User: The target is the ADF-H domain of Drosophila melanogaster twinfilin.

Target sequence: EQLAKVFGKAKNGKFRVIKVSIENEQLSCGATAETKKDWERDYDKLIGPLLEKDVPCYILYRLDAKIPLGYSWLLISWTPDTASIRQKMVYASTKATLKTEFGSAYITEELHATTLDECTLEGYR

Starting nanobody, numbered sequentially along the chain: QLQLVESGGGLVQAGGSMRLSCAASRNFDIIVMGWHRQAPGKQRELVAKIFGGSTNYADSVKGRFTISRDNTKNTVYLQMNSLKVEDTAVYYCAAYIYDDYRLYWGQGTQVTVSS

This is the structural model for those sequences.
């Protein structure tokens, strides 16, 4: 329920970025940040500090492009090569559940990243 | 240039408590604030951080240490309870600002826990 409330607030414009982790086999909110500037300026500033070198997570990042439901979102699956095989498998298999809980129609872009360079704005492009 | 000033360190007996403070210069949009520590001969390690109201702790301090941030967003505190000898280290305040890609460090404050 706590994660569902965070998702609702995000869709209403409260958050630019949501970090989602898996704890005890359940999706959990790891962090949020509100909008500072446009999506391009916010990208490297807000995403970088959320990533841990050896620990996978999901990042939901609001793009400023409008869709009929509101704003479009980017999903980053951060799965560093240094993470354990078990963690890699758990995050790979749970992505569909995250997309369903957030709302697949809101997610217009996806990125699978194993290196930090891929999580930069330049890497996204 | 962002400046971070730690205070509150010193000598304390095992089982005791201590509170560290870190004040940051004004006019910076600070995204993350936190505490790292470095024991002699070891690498600096994260102790606790606060990002947008979300907190993270090293496993070794969970349940004993509490990080908090002033409503003005320029001061961070570390309340350390149930201190152990292994908590002895130089504690550094760290901050990440919106306008820069680097982690900024304070000068450090010594915490010594005696048995």
């Amino acid at each position: 329920e706590q994660l569902a409330k965070v998702f609702g607030k995000a869709k209403n414009g409260k958050f630019r970025v949501i970090k989602v982790s898996i704890e005890n086999e359940q999706l959990s909110c790891g962090a949020t940040a509100e909008t500072k500037k446009d999506w391009e300026r916010d990208y490297d500033k807000l995403i970088g500090p959320l990533l841990e070198k050896d620990v996978p997570c999901y990042i939901l990042y609001r793009l400023d492009a409008k869709i009929p439901l509101g704003y479009s979102w980017l999903l980053i699956s951060w799965t560093p090569d240094t993470a354990s095989i078990r963690q890699k498998m758990v995050y790979a298999s749970t992505k569909a559940t995250l997309k369903t809980e957030f709302g697949s129609a809101y997610i217009t872009e996806e990125l699978h990243a194993t290196t930090l360079d891929e999580c930069t704005l330049e890497g996204y492009r | 240039q962002l400046q971070l000033v730690e205070s509150g360190g010193g000598l304390v007996q095992a089982g005791g408590s201590m509170r560290l403070s870190c004040a940051a210069s004004r006019n910076f949009d600070i995204i993350v604030m936190g505490w790292h520590r470095q024991a002699p001969g070891k690498q600096r390690e994260l102790v606790a951080k606060i990002f947008g109201g979300s907190t993270n702790y090293a496993d070794s301090v969970k349940g004993r240490f509490t990080i908090s941030r002033d409503n003005t967003k320029n001061t961070v505190y570390l309340q350390m309870n149930s201190l152990k000898v292994e908590d002895t280290a130089v504690y550094y305040c760290a901050a990440y600002i919106y306008d820069d890609y680097r982690l900024y460090w304070g000068q450090g404050t010594q915490v010594t826990v005696s048995s």

Reply: All structures and effects on binding discussed here are computed, and none is measured.

User: What does F51N do in the binder's CDR2?

Reply: The mutant underperforms in silico, so the starting design remains the parent sequence. The binder's Phe51 rests against target Ala33, Pro49 and Leu50, a nonpolar patch, whereas with asparagine the complex cannot be modelled reliably. A short, polar amide is probably a poor substitute for a ring covering that surface.

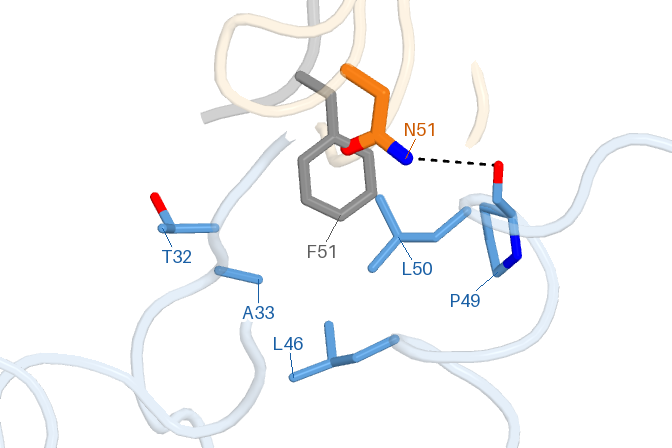
F51N near target Ala33, Leu46, Pro49 and Leu50, with the old side chain in gray, the new one in orange and target residues in blue. The close-ups each come from a single predicted structure, whose polar contacts are dashed; some don't hold up in repeat predictions, and the text doesn't count them.

User: What about S54G in CDR2 together with R102E in CDR3?

Reply: Predicted binding is improved, and both replacements enter the parent sequence. Binder Ser54 lies against Ala31 on a target strand, while glycine only grazes Gly30 and Ala31. Binder position 102 has no lasting target contact as either arginine or glutamate. Glycine may ease the fit against the strand, or the charge reversal may help indirectly, but their effects cannot be separated.

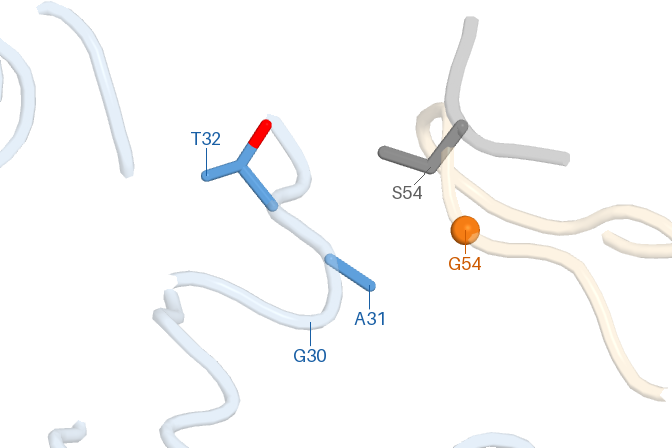
S54G beside target Gly30, Ala31 and Thr32.

User: How does F51Y fare when paired with Y101F in CDR3?

Reply: The pair reduces predicted binding and is not kept. Binder Tyr51 hydrogen-bonds to target Lys19 and Glu52, and binder Lys49 gains a salt bridge to Glu52. Phe101 keeps the contact with target Lys45 and adds Asp44, but the binder's Tyr98 loses its hydrogen bonds with target Arg41 and Lys45. Those losses may outweigh the gains, though neither replacement can be blamed individually.

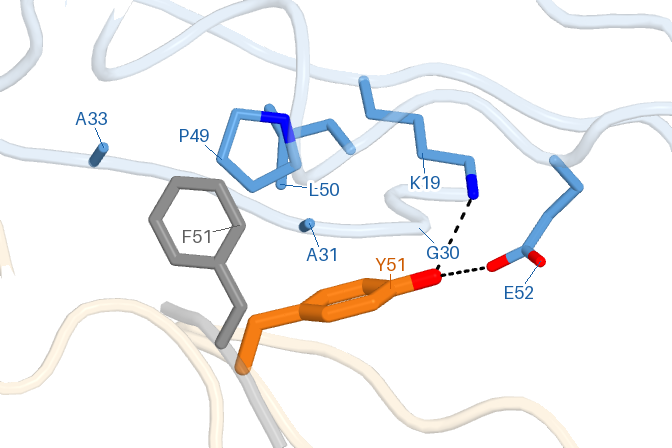
F51Y among target Lys19, Ala31, Ala33, Pro49, Leu50 and Glu52.

User: And G54V in CDR2?

Reply: This mutant underperforms the parent sequence by a wide margin in silico. Binder Gly54 skims target Gly30 and Ala31, and with valine no dependable binding arrangement emerges. Since serine and glycine both fit here, the likely difficulty is a branched side chain that crowds the strand or restricts the turn in CDR2.

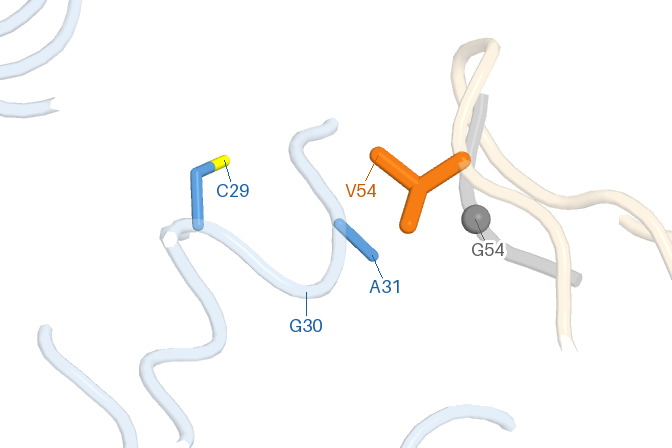
G54V next to target Cys29, Gly30 and Ala31.

User: What happens when Y101G removes a ring from CDR3?

Reply: It outperforms the parent sequence in silico and is carried forward. Binder Tyr101 leans on Lys45 in a target helix, while glycine hardly reaches that residue. The ring's contact therefore seems dispensable. The contacts do not explain why removing it helps, although a change in the loop's preferred shape is possible.

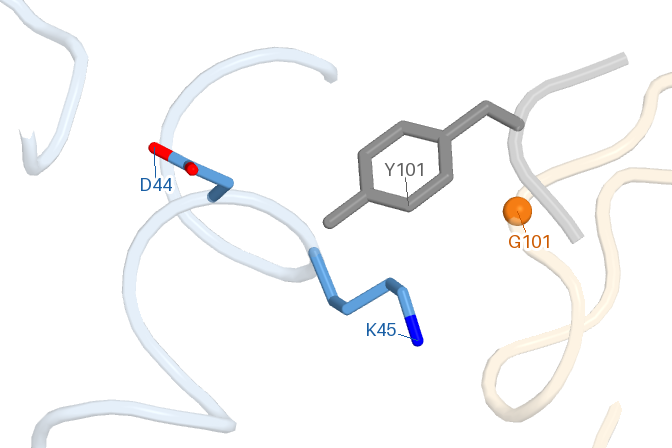
Y101G with target Asp44 and Lys45.

User: Does I97V in CDR3 make a difference?

Reply: Predicted binding is essentially unchanged, so Ile97 stays. Neither residue holds a steady contact with the target. Elsewhere, binder Phe51 trades target Ala33 and Pro49 for Lys19 and Ala31, and the backbone of binder Gly52 gains a hydrogen bond to target Thr32. A slightly smaller hydrophobic side chain appears to be tolerated.

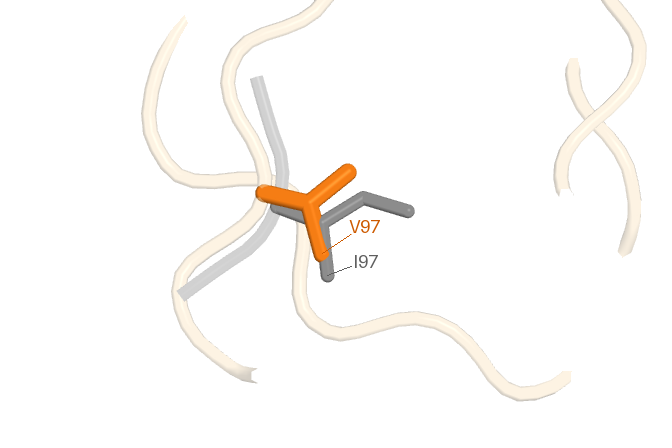
I97V, with no target residue near enough to be drawn.

User: What does tryptophan do in G101W?

Reply: The mutant is about level with the parent sequence in silico, and Gly101 is retained. Where glycine just brushes target Lys45, tryptophan lies against both Asp44 and Lys45. Binder Tyr96 and Ile97 also gain contacts with Lys45, and Tyr98 bonds to the backbone of target Asp42. There is evidently room for a large ring, but extra contact need not bring a net benefit.

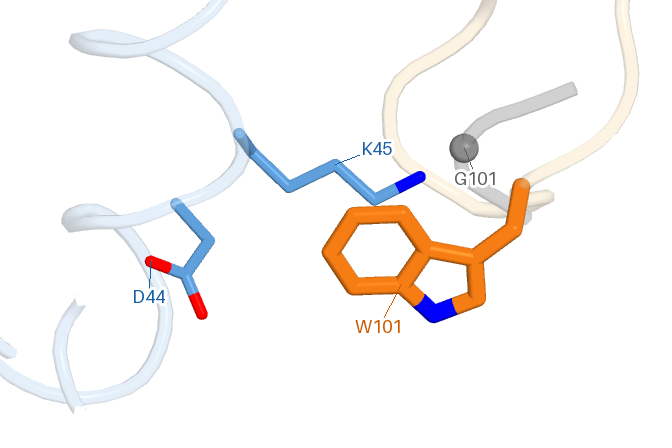
G101W alongside target Asp44 and Lys45.

User: How about L103T, toward the end of CDR3?

Reply: This replacement improves predicted binding and joins the parent sequence. Neither leucine nor threonine engages the target consistently, but binder Tyr96 now settles against target Lys45. The smaller, more polar residue may alter how CDR3 sits. That is tentative, because the same Tyr96 contact appears with G101W without an advantage.

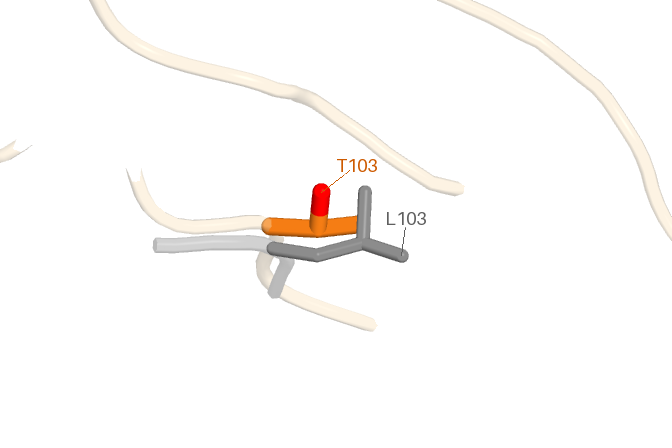
L103T, with no target residue within drawing range.

User: What follows from D29Q in CDR1?

Reply: Predicted binding is reduced, so Asp29 stays. This binder aspartate forms a salt bridge with Lys36 in a target loop, while neutral glutamine makes only glancing contact. Binder Gly52 and Asp99 gain backbone hydrogen bonds to target Thr32 and Lys45, respectively, but these apparently do not make up for the lost charge pair.

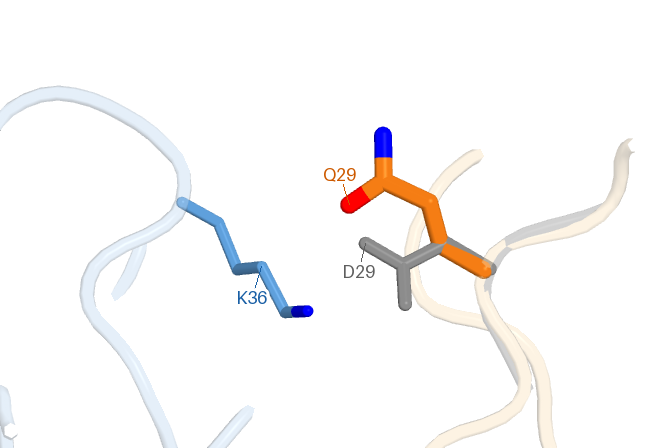
D29Q and target Lys36.

User: And I31Y, also in CDR1?

Reply: It underperforms heavily in silico and is dropped. Binder Ile31 sits against Leu46 on a target helix, whereas tyrosine finds no stable partner and the binder shifts. Its Asp29 loses packing against target Lys36, and its Tyr96 loses its hold on Lys45. New contacts form, including a backbone bond between binder Gly54 and target Gly30, but the ring seems a poor match for the space isoleucine occupies.

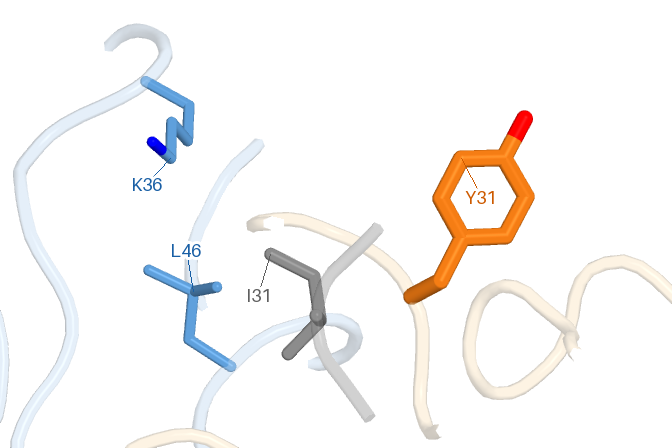
I31Y near target Lys36 and Leu46.

User: What does the neighbouring replacement V32L do?

Reply: Leucine reduces predicted binding, and the parent sequence keeps Val32. Both side chains make only faint contact with target Pro49, and binder Asp99 gains a backbone hydrogen bond to target Lys45. These contacts do not account for the decline. Valine may simply fit better within the nanobody itself.

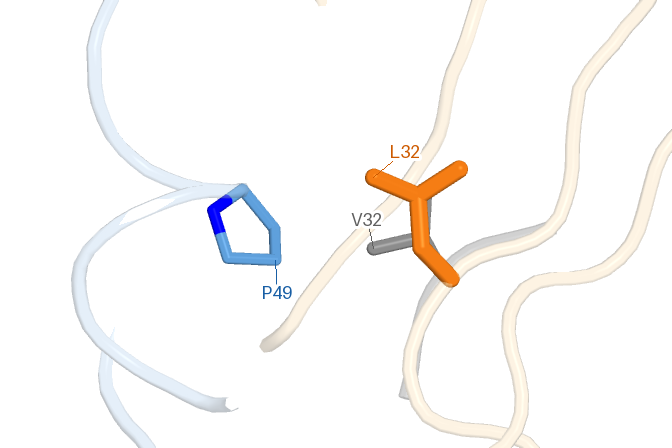
V32L beside target Pro49.

User: How does F51Y behave on its own?

Reply: It outperforms in silico, and this mutant becomes the parent sequence. Binder Phe51 touches target Ala33, Pro49 and Leu50. Tyrosine keeps Leu50, picks up Ala31 and hydrogen-bonds to Glu52. Binder Lys49 also forms a salt bridge with that glutamate, and binder Gly52 bonds through its backbone to target Thr32. A ring with a hydroxyl plausibly suits a nonpolar patch with a charged rim. The earlier decline with F51Y and Y101F may therefore reflect Phe101 or the different CDR3 background.

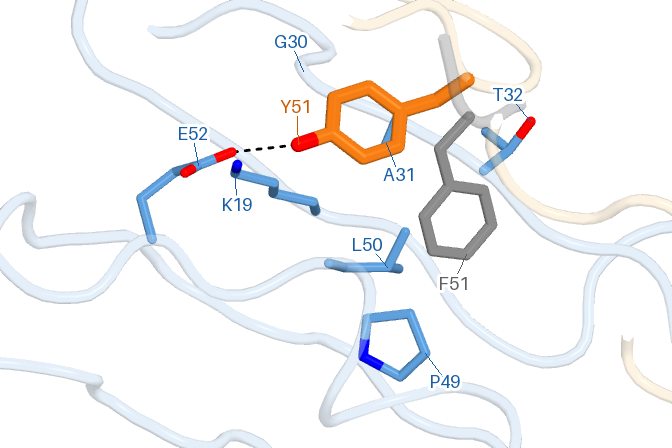
F51Y with target Lys19, Ala31, Thr32, Pro49, Leu50 and Glu52.

User: What about G53V in CDR2?

Reply: Predicted binding hardly moves, so Gly53 remains. This binder glycine lightly touches the target strand from Cys29 to Thr32, while valine presses against Thr32 and forms a backbone hydrogen bond to it. Binder Tyr51 gains contacts with target Thr32 and Ala33, but both it and Lys49 lose their links to target Glu52, and binder Gly52 loses a bond to Thr32. The gains and losses seem to cancel.

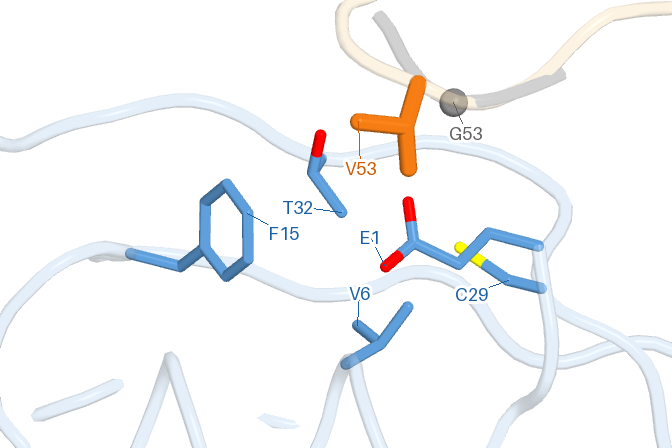
G53V among target Val6, Phe15, Cys29 and Thr32.

User: And G53H at the same position?

Reply: Histidine underperforms glycine in silico and is not adopted. It reaches target Phe15 and Thr32 and hydrogen-bonds to the latter, where glycine makes only light contact. However, the neighbouring binder Gly52 loses its backbone hydrogen bonds with Thr32. The larger residue may disturb the pairing of CDR2 with the strand, without the compensating Tyr51 contacts seen with valine.

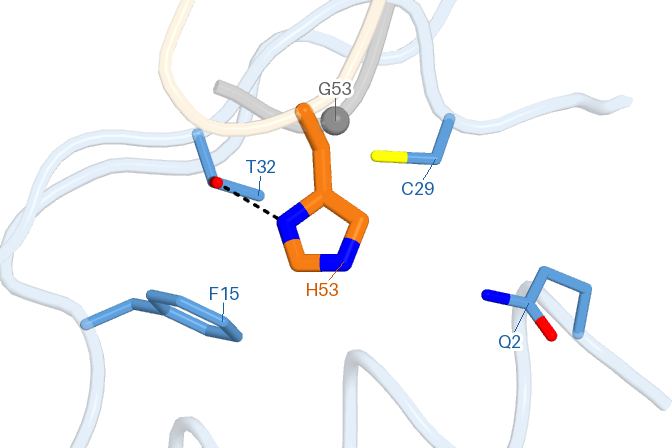
G53H near target Gln2, Phe15, Cys29 and Thr32.

User: What happens when I97D puts a charge into CDR3?

Reply: Predicted binding is reduced, leaving Ile97 in place. Neither residue has a persistent target contact, but the adjacent binder Tyr98 loses its packing against target Asp42. Since valine is tolerated and aspartate is less suitable, a hydrophobic residue here may support the loop that presents Tyr98.

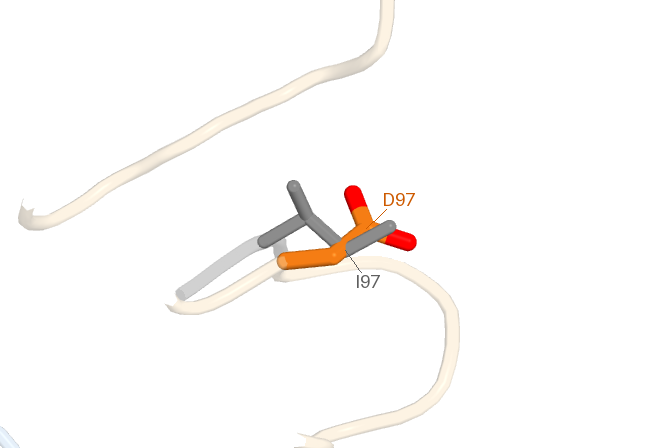
I97D, with no target residue close enough to show.

User: How do Y51F and G101K fare together?

Reply: The mutant underperforms greatly in silico, and neither replacement is kept. Binder Phe51 lies against target Ala33, Leu46, Pro49 and Leu50 but lacks tyrosine's bond to Glu52, and the salt bridge from binder Lys49 goes too. Lys101 finds no steady partner where glycine brushes target Lys45. Binder Asp29 also loses packing against target Lys36, and binder Asp59 approaches the like-charged target Asp54. Losing the Glu52 links probably matters, but lysine near Lys45 could contribute as well.

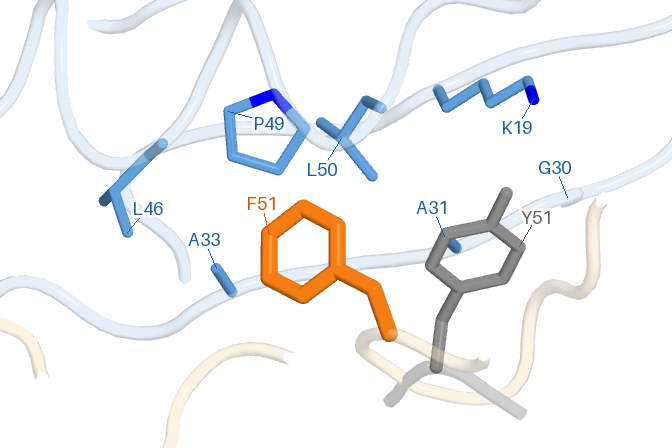
Y51F among target Ala31, Ala33, Leu46, Pro49 and Leu50.

User: What about Y51Q combined with Y98E?

Reply: Predicted binding is sharply reduced, and both tyrosines stay. In the parent sequence, Tyr51 engages target Ala31, Leu50 and Glu52, while Tyr98 nestles among target Lys36, Lys37, Asp42, Lys45 and Leu46. The mutant cannot be placed on the target with confidence. It loses both rings and may put a negative charge near Asp42, though the share of each replacement is unknown.

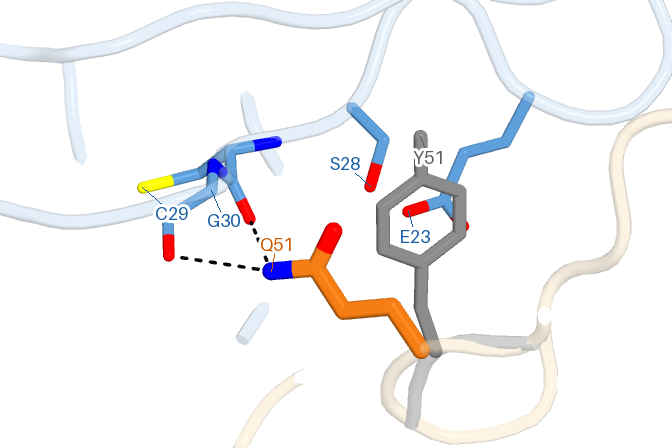
Y51Q, with the old binder laid onto the new pose, near target Glu23, Ser28, Cys29 and Gly30.

User: What does Y98V do alone?

Reply: It also underperforms by a large margin in silico and is discarded. Binder Tyr98 spans the target's Lys36 loop and the adjoining helix, hydrogen-bonding to Asp42 and, through its backbone, to Lys45. With valine, no convincing complex is predicted. Valine is probably too short to fill this site, and it has no hydroxyl to offer Asp42.

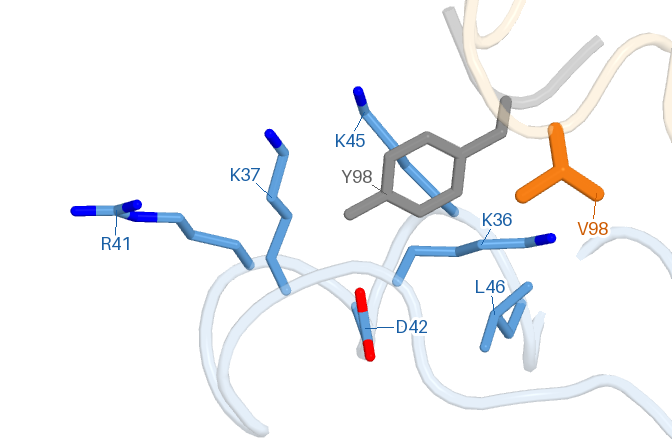
Y98V with target Lys36, Lys37, Arg41, Asp42, Lys45 and Leu46.

User: And I31L together with G101Y?

Reply: The combination greatly reduces predicted binding, so the parent sequence stands. Binder Ile31 contacts target Leu46 and Gly101 grazes target Lys45, but the mutant's placement is too uncertain to assign contacts. G101Y reverses an earlier gain, and leucine's different branching may fit poorly against Leu46. Either or both could be responsible.

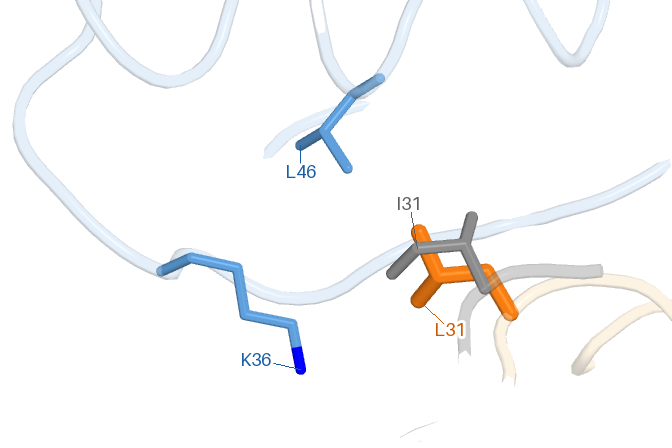
I31L beside target Lys36 and Leu46.

User: Which design comes out best overall?

Reply: The one carrying F51Y, S54G, Y101G, R102E and L103T. It far outperforms the starting design in silico, and its interface is predicted with confidence.

Final sequence: QLQLVESGGGLVQAGGSMRLSCAASRNFDIIVMGWHRQAPGKQRELVAKIYGGGTNYADSVKGRFTISRDNTKNTVYLQMNSLKVEDTAVYYCAAYIYDDGETYWGQGTQVTVSS

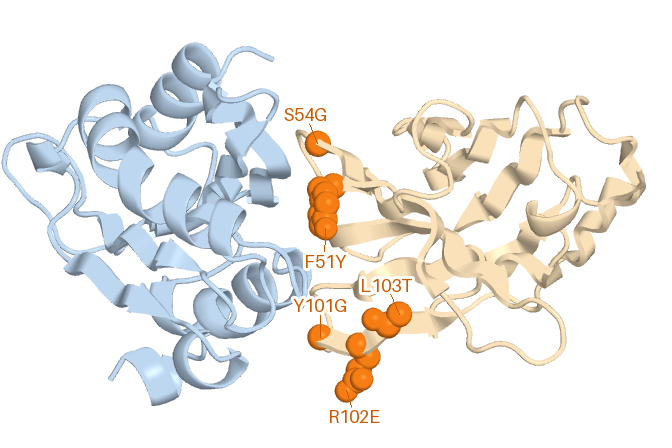
The whole final complex, with the target in pale blue, the binder in pale orange and side chains that differ from the start as orange spheres.

User: What does this target want from a binder?

Reply: The predictions favor an interface built around tyrosines. Binder Tyr98 fills the site between the target's Lys36 loop and the helix bearing Asp42, Lys45 and Leu46, with Tyr96 alongside on target Lys45 and Pro49. Binder Tyr51 covers target Ala31 and Leu50 and joins binder Lys49 and Asn56 in holding target Glu52.

In CDR1, they favor an acidic residue at position 29 for target Lys36, isoleucine at 31 for target Leu46, and valine at 32. CDR2 does best with small residues along the target strand, where binder Gly52 pairs with target Thr32. In CDR3, a hydrophobic residue at 97, glycine at 101 and threonine at 103 are favored despite little direct contact, although tryptophan does about as well at 101.

The predictions argue against removing the ring at binder position 51 or 98, neutralizing Asp29, or placing tyrosine at 31, histidine at 53, valine at 54 or aspartate at 97.